User: How does this minibinder sit on its target, Septin 2?

Starting design: KELEALLAALEELLEQLEAADDPEEVASLAIMLLMLIAIAQQRGERNGDDGPINRFWQRFWRARFRFRRRRRRRRRRRRRRRRRRRRRRRRRR

Septin 2: MVAYCCLIQFQQQPAQFTNPETPGYVGFANLPNQVHRKSVKKGFEFTLMVVGESGLGKSTLINSLFLTDLYPERIIPGAAEKIERTVQIEASTVEIEERGVKLRLTVVDTPGYGDAINCRDCFKTIISYIDEQFERYLHDESGLNRRHIIDNRVHCCFYFISPFGHGLKPLDVEFMKAIHNKVNIVPVIAKADTLSLKERERLKKRILDEIEEHGIKIYHLPDAESDEDEDFKEQTRLLKASIPFCVVGSNQLIEAKGKKVRGRLYPWGVVEVENPEHNDFLKLRTMLM

In silico complex, binder last:
Amino acid sequence: MVAYCCLIQFQQQPAQFTNPETPGYVGFANLPNQVHRKSVKKGFEFTLMVVGESGLGKSTLINSLFLTDLYPERIIPGAAEKIERTVQIEASTVEIEERGVKLRLTVVDTPGYGDAINCRDCFKTIISYIDEQFERYLHDESGLNRRHIIDNRVHCCFYFISPFGHGLKPLDVEFMKAIHNKVNIVPVIAKADTLSLKERERLKKRILDEIEEHGIKIYHLPDAESDEDEDFKEQTRLLKASIPFCVVGSNQLIEAKGKKVRGRLYPWGVVEVENPEHNDFLKLRTMLM
Amino acid sequence: KELEALLAALEELLEQLEAADDPEEVASLAIMLLMLIAIAQQRGERNGDDGPINRFWQRFWRARFRFRRRRRRRRRRRRRRRRRRRRRRRRRR
Repeated sequence: MVAYCCLIQFQQQPAQFTNPETPGYVGFANLPNQVHRKSVKKGFEFTLMVVGESGLGKSTLINSLFLTDLYPERIIPGAAEKIERTVQIEASTVEIEERGVKLRLTVVDTPGYGDAINCRDCFKTIISYIDEQFERYLHDESGLNRRHIIDNRVHCCFYFISPFGHGLKPLDVEFMKAIHNKVNIVPVIAKADTLSLKERERLKKRILDEIEEHGIKIYHLPDAESDEDEDFKEQTRLLKASIPFCVVGSNQLIEAKGKKVRGRLYPWGVVEVENPEHNDFLKLRTMLM
Repeated sequence: KELEALLAALEELLEQLEAADDPEEVASLAIMLLMLIAIAQQRGERNGDDGPINRFWQRFWRARFRFRRRRRRRRRRRRRRRRRRRRRRRRRR
């Protein structure tokens, strides 16, 4: 009912005033079946889940990739407040329209994940949320009201891996295996500015080896086809070789080389978000955009 | 059903992305397309995943790469024109 009313509201305002005196317009006045409107058009739904320990810069990175840079007035509120307690599932929704295509974007944040006291509970809470949305979708597909299926399944999960360990933790493996058949997993290594280049390379290799060892499926870029030009093939190869990306996010403007750039300032120097020598943010953005 | 609407939206937006030359337009289309492709990939596991969804992904990736390459070439041409106009002092070792 409400969605049907919204669609009628959009159609009634502009079309009727811009087509006033044609013979077809008079015909519309004599057609009672005009109120019999198709409400089969609905927007699409996309749900992005963000998982990782507090303080890894999750909301800052997401806003840098999706909303701040592309839709600056539609910043999804991050967990700017400190998380003092157990895991919560928080969802923020924004609607996007492009060329008549509507999409409802939901960003699901998991405040409290990685709190040592509640790691097992937050893991189960997150998995249950994902499974519940999947089960509801399957139930609606086979249920009584089949024309009003709402797809709230989590489509993509950005999984933030701590840079301070020696690879994936057992909880990371268990979580990824539980969801990898239902959700596209994009692993990222957080806080790239805390690792040297050698450390980044070692950690990336360990993580990829563990993903393969455990049979975990993650998001993969397609291979370039053999008939593409050599520049395209090389750029595709370089991007694929950089996964999982080591990233740092920041909306702070700092001064580097006399210019203002996004980055972080440290006593030993500057880390620039968009400098490919400092982190993989541009590669991640290129993969997504 | 709903899959047909998704594929139609993908085709429409991809055609517009392939033709777009304005950076803001490309960015806006790319974000929407990326999310729609992810939706299709998730649904494609049930309907077989070789074929049209991978073709949309390949078209999407190719279109973005070609857009960036076109911009780089225009920047190089503009720099070369500026150099030719200022080459009185450009020489040197």

Expert: Helix 1 lies against the target's Phe44, Arg99 and Val101. Helix 2 covers a largely nonpolar target surface including Phe46, Phe66 and Leu103. Helix 3 rests on the target's Pro222 and Phe232 and pairs arginines with nearby acidic residues. All structures and binding outcomes here are computed, with nothing measured experimentally.

User: What happens with Met32 to Phe in the binder's helix 2?

Expert: Met32 touches the target's Ile96, Glu97, Glu98, Val101 and Leu103. The variant performs about the same in silico, so the starting design remains the incumbent, the best so far. Phenylalanine keeps those partners, apparently serving as an equivalent nonpolar cover.

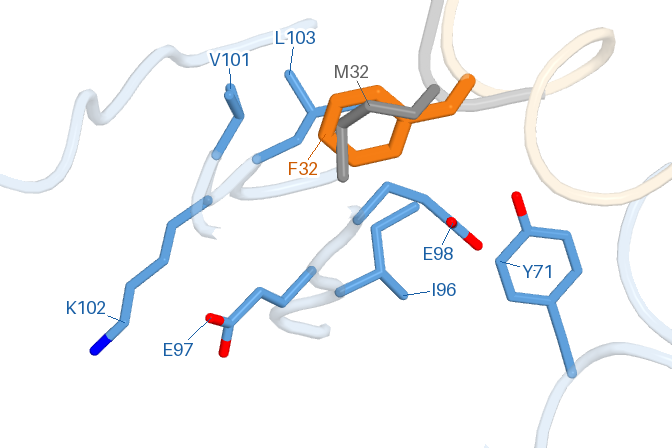
Met32 to Phe, with the old side chain gray, the new one orange and target residues, including Ile96, Val101 and Leu103, blue. Here and below, any dashes link polar atoms that lie close in one sampled model; some don't hold up in repeat predictions, and the text doesn't count them.

User: And Met32 to Tyr with Phe65 to Met?

Expert: Met32 covers that same patch, while Phe65 in helix 3 meets the target's Asp231, Phe232 and Gln235. The modelled interface deteriorates, and neither substitution is kept. Met65 retains its neighbours, but Tyr32 loses the target's Val101 and Leu103 and the binder shifts. The hydroxyl may suit this patch poorly, though either change could be responsible.

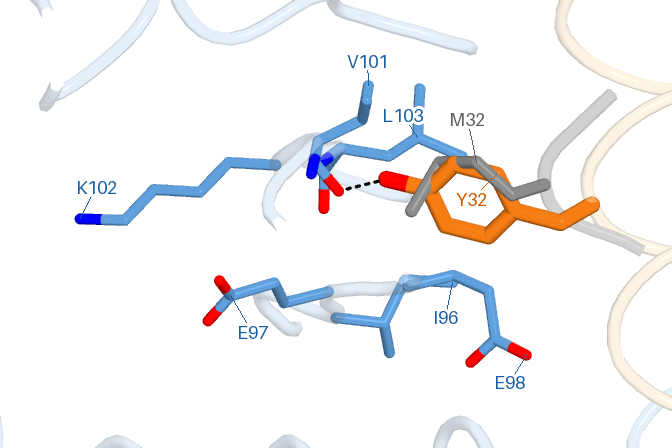
Met32 to Tyr beside the target's Ile96, Glu98, Val101 and Leu103.

User: What about Gln58 to Arg?

Expert: Gln58, in helix 3, leans on the target's Glu225. Predicted binding is essentially unchanged, and the incumbent stays. Arginine adds a salt bridge to that glutamate, perhaps worth little because water competes for both charges.

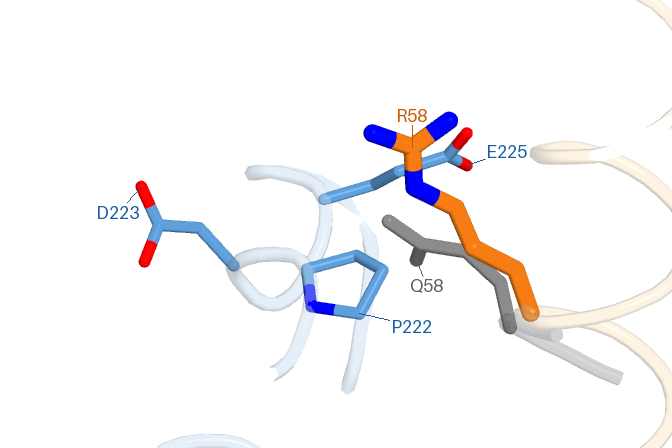
Gln58 to Arg near the target's Pro222, Asp223 and Glu225.

User: Suppose Trp57 to Arg accompanies Gln58 to Arg?

Expert: Trp57 lies against the target's Tyr219, Leu221 and Pro222, and Gln58 against its Glu225. This variant outperforms the starting design in silico and becomes the incumbent. Arg57 hydrogen-bonds to the backbone of target His220, both arginines touch Pro222, and binder Arg66 gains a salt bridge to target Glu228. Positive side chains plausibly suit this acidic loop. Since Arg58 alone makes little difference, the gain seems to need Arg57, by itself or in combination.

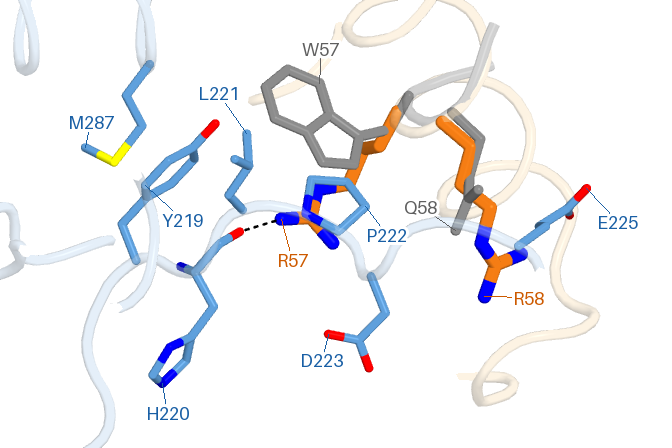
Trp57 to Arg and Gln58 to Arg along the target's His220, Pro222 and Glu225.

User: How does Leu13 to Tyr fare with Arg62 to Val?

Expert: Leu13 in helix 1 contacts the target's Arg99 and Val101. Arg62 in helix 3 forms salt bridges with the target's Glu225 and Glu228 and touches its Phe232. The pair is expected to hurt and is dropped. Tyr13 adds hydrogen bonds to the target backbone, but Val62 retains only Phe232. Losing the charge pairing is a plausible cause, although the substitutions are not tested separately.

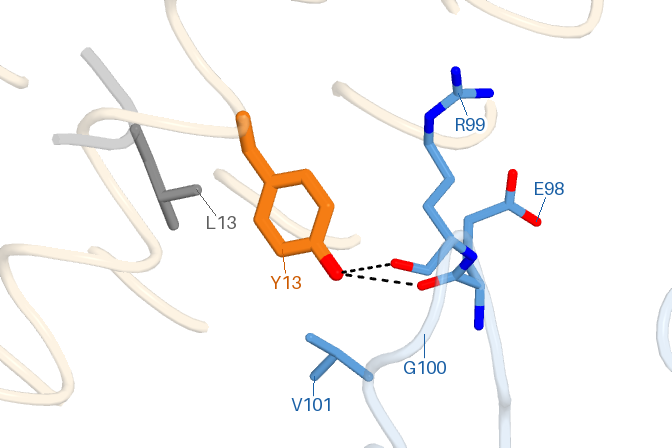
Leu13 to Tyr beside the target's Glu98, Arg99 and Val101.

User: What of Met32 to Tyr with Arg57 to Ile?

Expert: Met32 sits on the target strands around Ile96, and Arg57 engages the target's His220 and Pro222. The variant underperforms by a wide margin in silico and is discarded. Tyr32 reaches target Phe28 and bonds to the Ile96 backbone, while Ile57 cannot keep the His220 hydrogen bond. The binder moves, and its Trp61 loses a hydrogen bond to target Thr236. Both substitutions may contribute to a poorer fit.

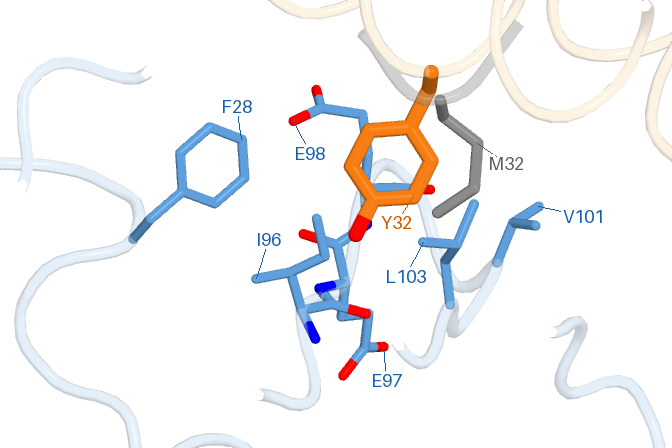
Met32 to Tyr among the target's Phe28, Ile96 and Leu103.

User: And Phe65 to Tyr alone?

Expert: Phe65 rests on the target's Asp231, Phe232 and Gln235. The modelled interface holds level, leaving the incumbent in place. Tyrosine adds hydrogen bonds to target Asp229 and Asp231, but binder Arg66 loses its salt bridge, so gains and losses may cancel.

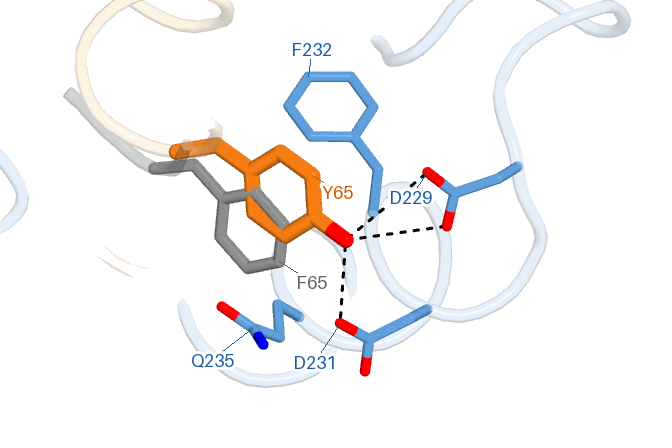
Phe65 to Tyr with the target's Asp229, Asp231, Phe232 and Gln235.

User: What do Gln16 to Glu and Arg64 to Phe do?

Expert: Gln16 in helix 1 hydrogen-bonds to target Arg99, and Arg64 in helix 3 to the target backbone from Thr286 to Met289. Together they are expected neither to help nor to hurt, and are not adopted. Glu16 forms a salt bridge with Arg99, Phe64 finds no lasting partner, and the binder repositions. New charge pairing might offset the lost bonds.

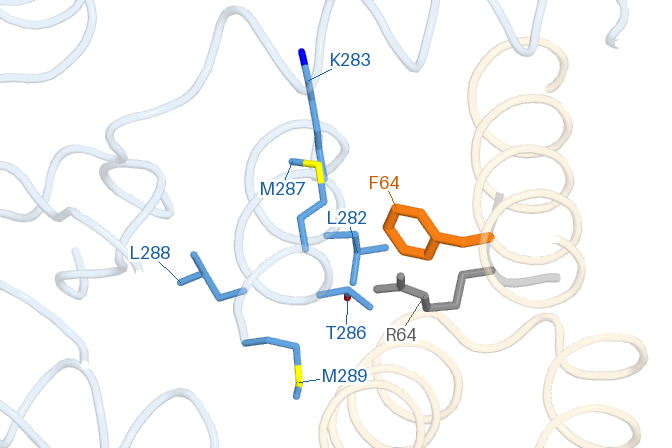
Arg64 to Phe near the target's Thr286, Met287, Leu288 and Met289.

User: How about Ala38 to Trp?

Expert: Ala38, in helix 2, touches only the target's Phe46. The modelled interface improves, making this variant the incumbent. Tryptophan keeps that contact and extends to the target's Phe66, Cys156, Phe158, Asn184, Val186, Tyr219 and Leu288. It probably fills a mostly hydrophobic pocket that alanine's methyl group leaves vacant.

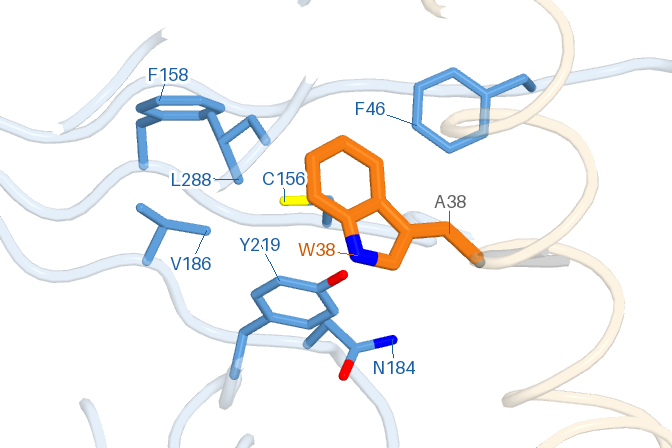
Ala38 to Trp among the target's Phe46, Cys156, Phe158 and Tyr219.

User: Then Trp38 to Met, together with Phe65 to Tyr?

Expert: Trp38 occupies that pocket, and Phe65 lies by target Phe232. The variant roughly matches the incumbent in silico without replacing it. Met38 still reaches the target's Phe46, Cys156, Asn184 and Tyr219, while Tyr65 bonds to its Asp231. With Tyr65 neutral earlier, methionine seems to fill enough of the pocket.

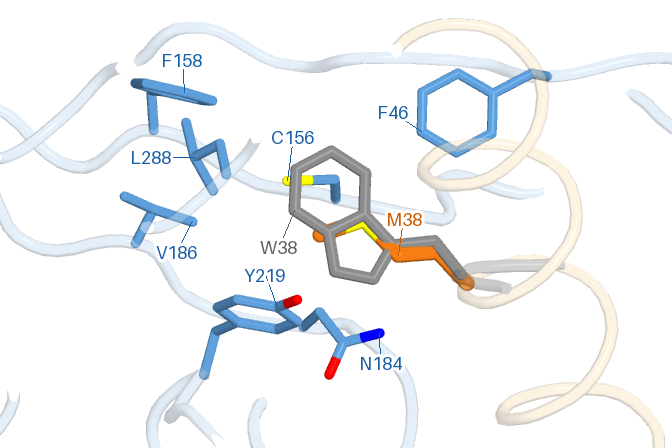
Trp38 to Met with the target's Phe46, Cys156, Asn184 and Tyr219.

User: What follows from Ala9 to Ile and Arg82 to Asp?

Expert: Ala9 in helix 1 meets the target's Phe44 and Val101, whereas Arg82 in helix 3 has no stable partner. Predicted binding hardly moves, so neither is retained. Ile9 touches the same residues and Asp82 stays unengaged, suggesting that the added bulk finds little more to cover.

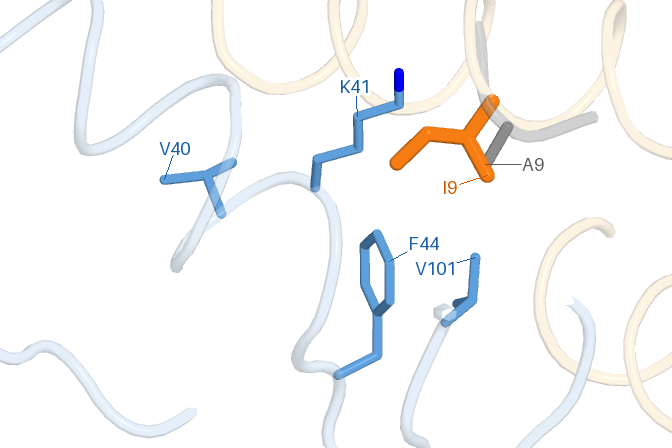
Ala9 to Ile beside the target's Phe44 and Val101.

User: And Ala5 to Gln?

Expert: Ala5, early in helix 1, only grazes the target's Ser39 and Phe44. The result in silico is about even, and the incumbent stands. Glutamine merely brushes target Lys41 and Phe44, so it is probably too peripheral to matter.

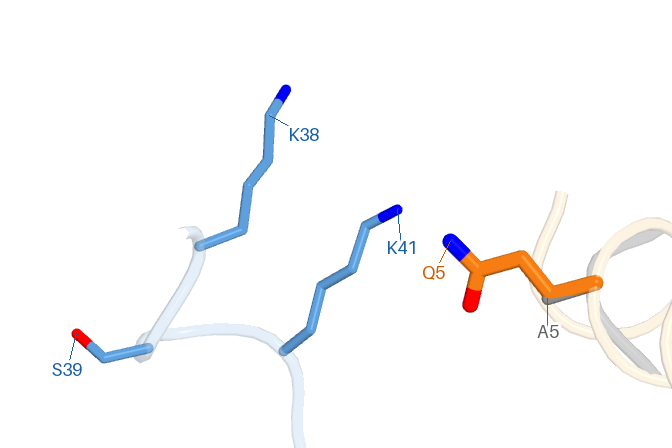
Ala5 to Gln near the target's Lys38, Ser39 and Lys41.

User: What about the binder's Glu45 to Lys?

Expert: This helix 2 glutamate makes no persistent target contact. The modelled interface is much the same, and the substitution is left out. Lysine reaches the backbone of target His180, but that hydrogen bond may barely repay the cost of ordering a flexible side chain.

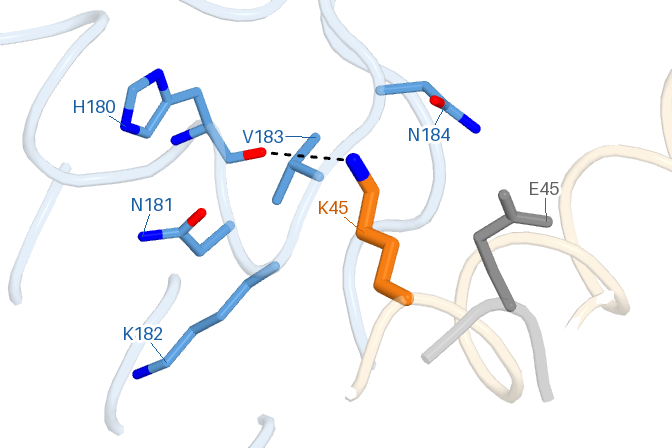
Glu45 to Lys by the target's His180, Asn181 and Lys182.

User: How do Glu12 to Asp and Arg58 to His compare?

Expert: Glu12 in helix 1 has no regular partner, while Arg58 touches target Pro222 and now forms a salt bridge with Glu225. No real change in binding is predicted, so the incumbent continues. Asp12 remains free, and His58 trades the salt bridge for a hydrogen bond to the backbone of target Asp223. Charge at position 58 again looks dispensable.

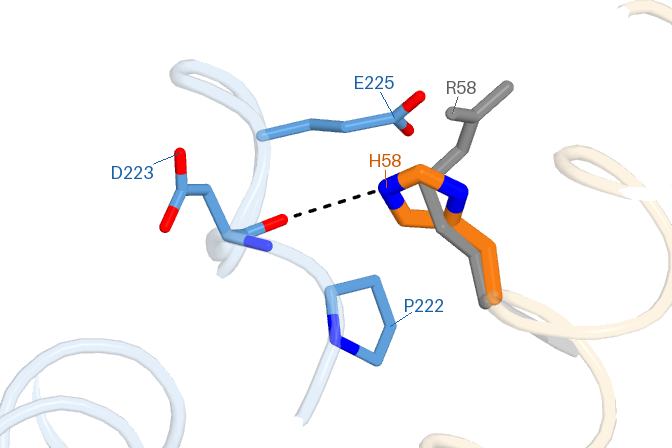
Arg58 to His alongside the target's Pro222, Asp223 and Glu225.

User: What happens with Glu24 to Arg and Leu34 to Trp?

Expert: Both are in helix 2, where Glu24 lacks a consistent contact and Leu34 nestles against the target's Phe66 and Leu288. The modelled interface deteriorates sharply, and the pair is rejected. Arg24 skims target Asp69 and Leu70. Trp34 extends to target Phe46 and Cys156, while binder Met35 loses target Phe66 and Leu105. A second tryptophan may crowd the pocket holding Trp38, though Arg24 cannot be excluded as a cause.

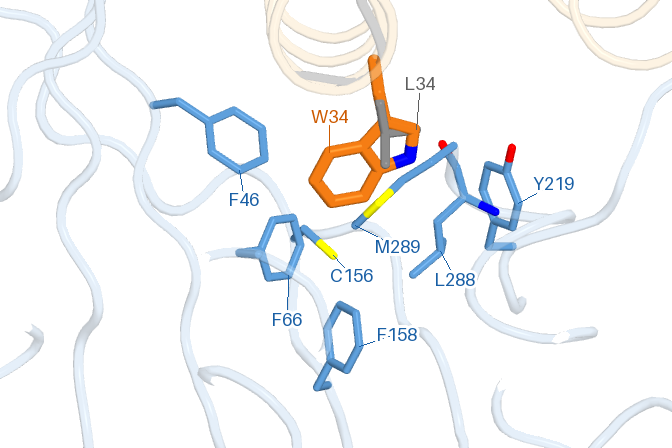
Leu34 to Trp among the target's Phe46, Phe66, Cys156 and Leu288.

User: And Ser28 to Arg with Phe65 to Tyr?

Expert: Ser28 in helix 2 hydrogen-bonds to target Glu98, and Phe65 contacts the target's Asp231, Phe232 and Gln235. The variant is on a par with the incumbent in silico and is not carried forward. Arg28 instead lies against target Leu70 and Tyr71. Tyr65 bonds to target Asp229 and Asp231, as binder Arg69 loses its salt bridge to the latter. These look like exchanges of similar value.

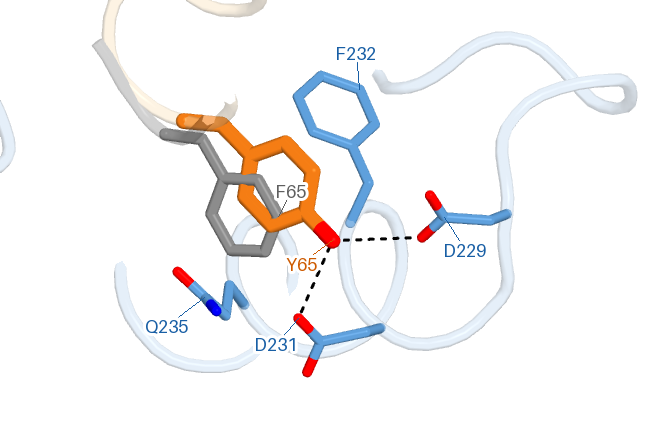
Phe65 to Tyr beside the target's Asp229, Asp231 and Phe232.

User: Which design comes out best overall?

Expert: The one carrying Ala38 to Trp, Trp57 to Arg and Gln58 to Arg. It far outperforms the starting design in silico, and its interface is predicted with confidence.

Final design: KELEALLAALEELLEQLEAADDPEEVASLAIMLLMLIWIAQQRGERNGDDGPINRFRRRFWRARFRFRRRRRRRRRRRRRRRRRRRRRRRRRR

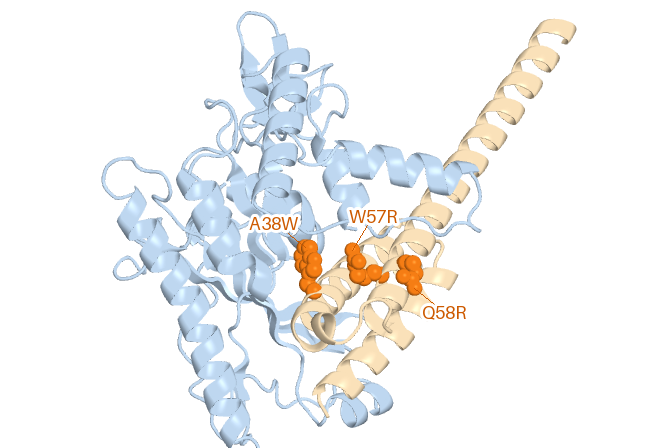
The final complex, with Septin 2 pale blue, the binder pale orange and the substituted Trp38, Arg57 and Arg58 as orange spheres.

User: So what does this target want from a binder?

Expert: The predictions favor a nonpolar face on helix 2, built from the binder's Ile31, Met32, Leu34, Met35 and Ile39, with a large hydrophobic residue at 38 entering the pocket by target Phe46 and Cys156. Tryptophan serves there, and methionine appears to as well. Helix 1 adds nonpolar cover over target Phe44 and Val101.

On helix 3, they favor Arg57 bonding to the target backbone, here alongside Arg58, with Trp61 and phenylalanine or tyrosine at 65 against target Phe232, and Arg62 paired with target Glu225 and Glu228. Extra polar contacts from binder positions 45, 58 or 65 bring little alone.

The predictions argue against tyrosine at 32, tryptophan at 34 beside Trp38, and branched nonpolar replacements for Arg57 or Arg62, although each warning rests on variants with paired substitutions.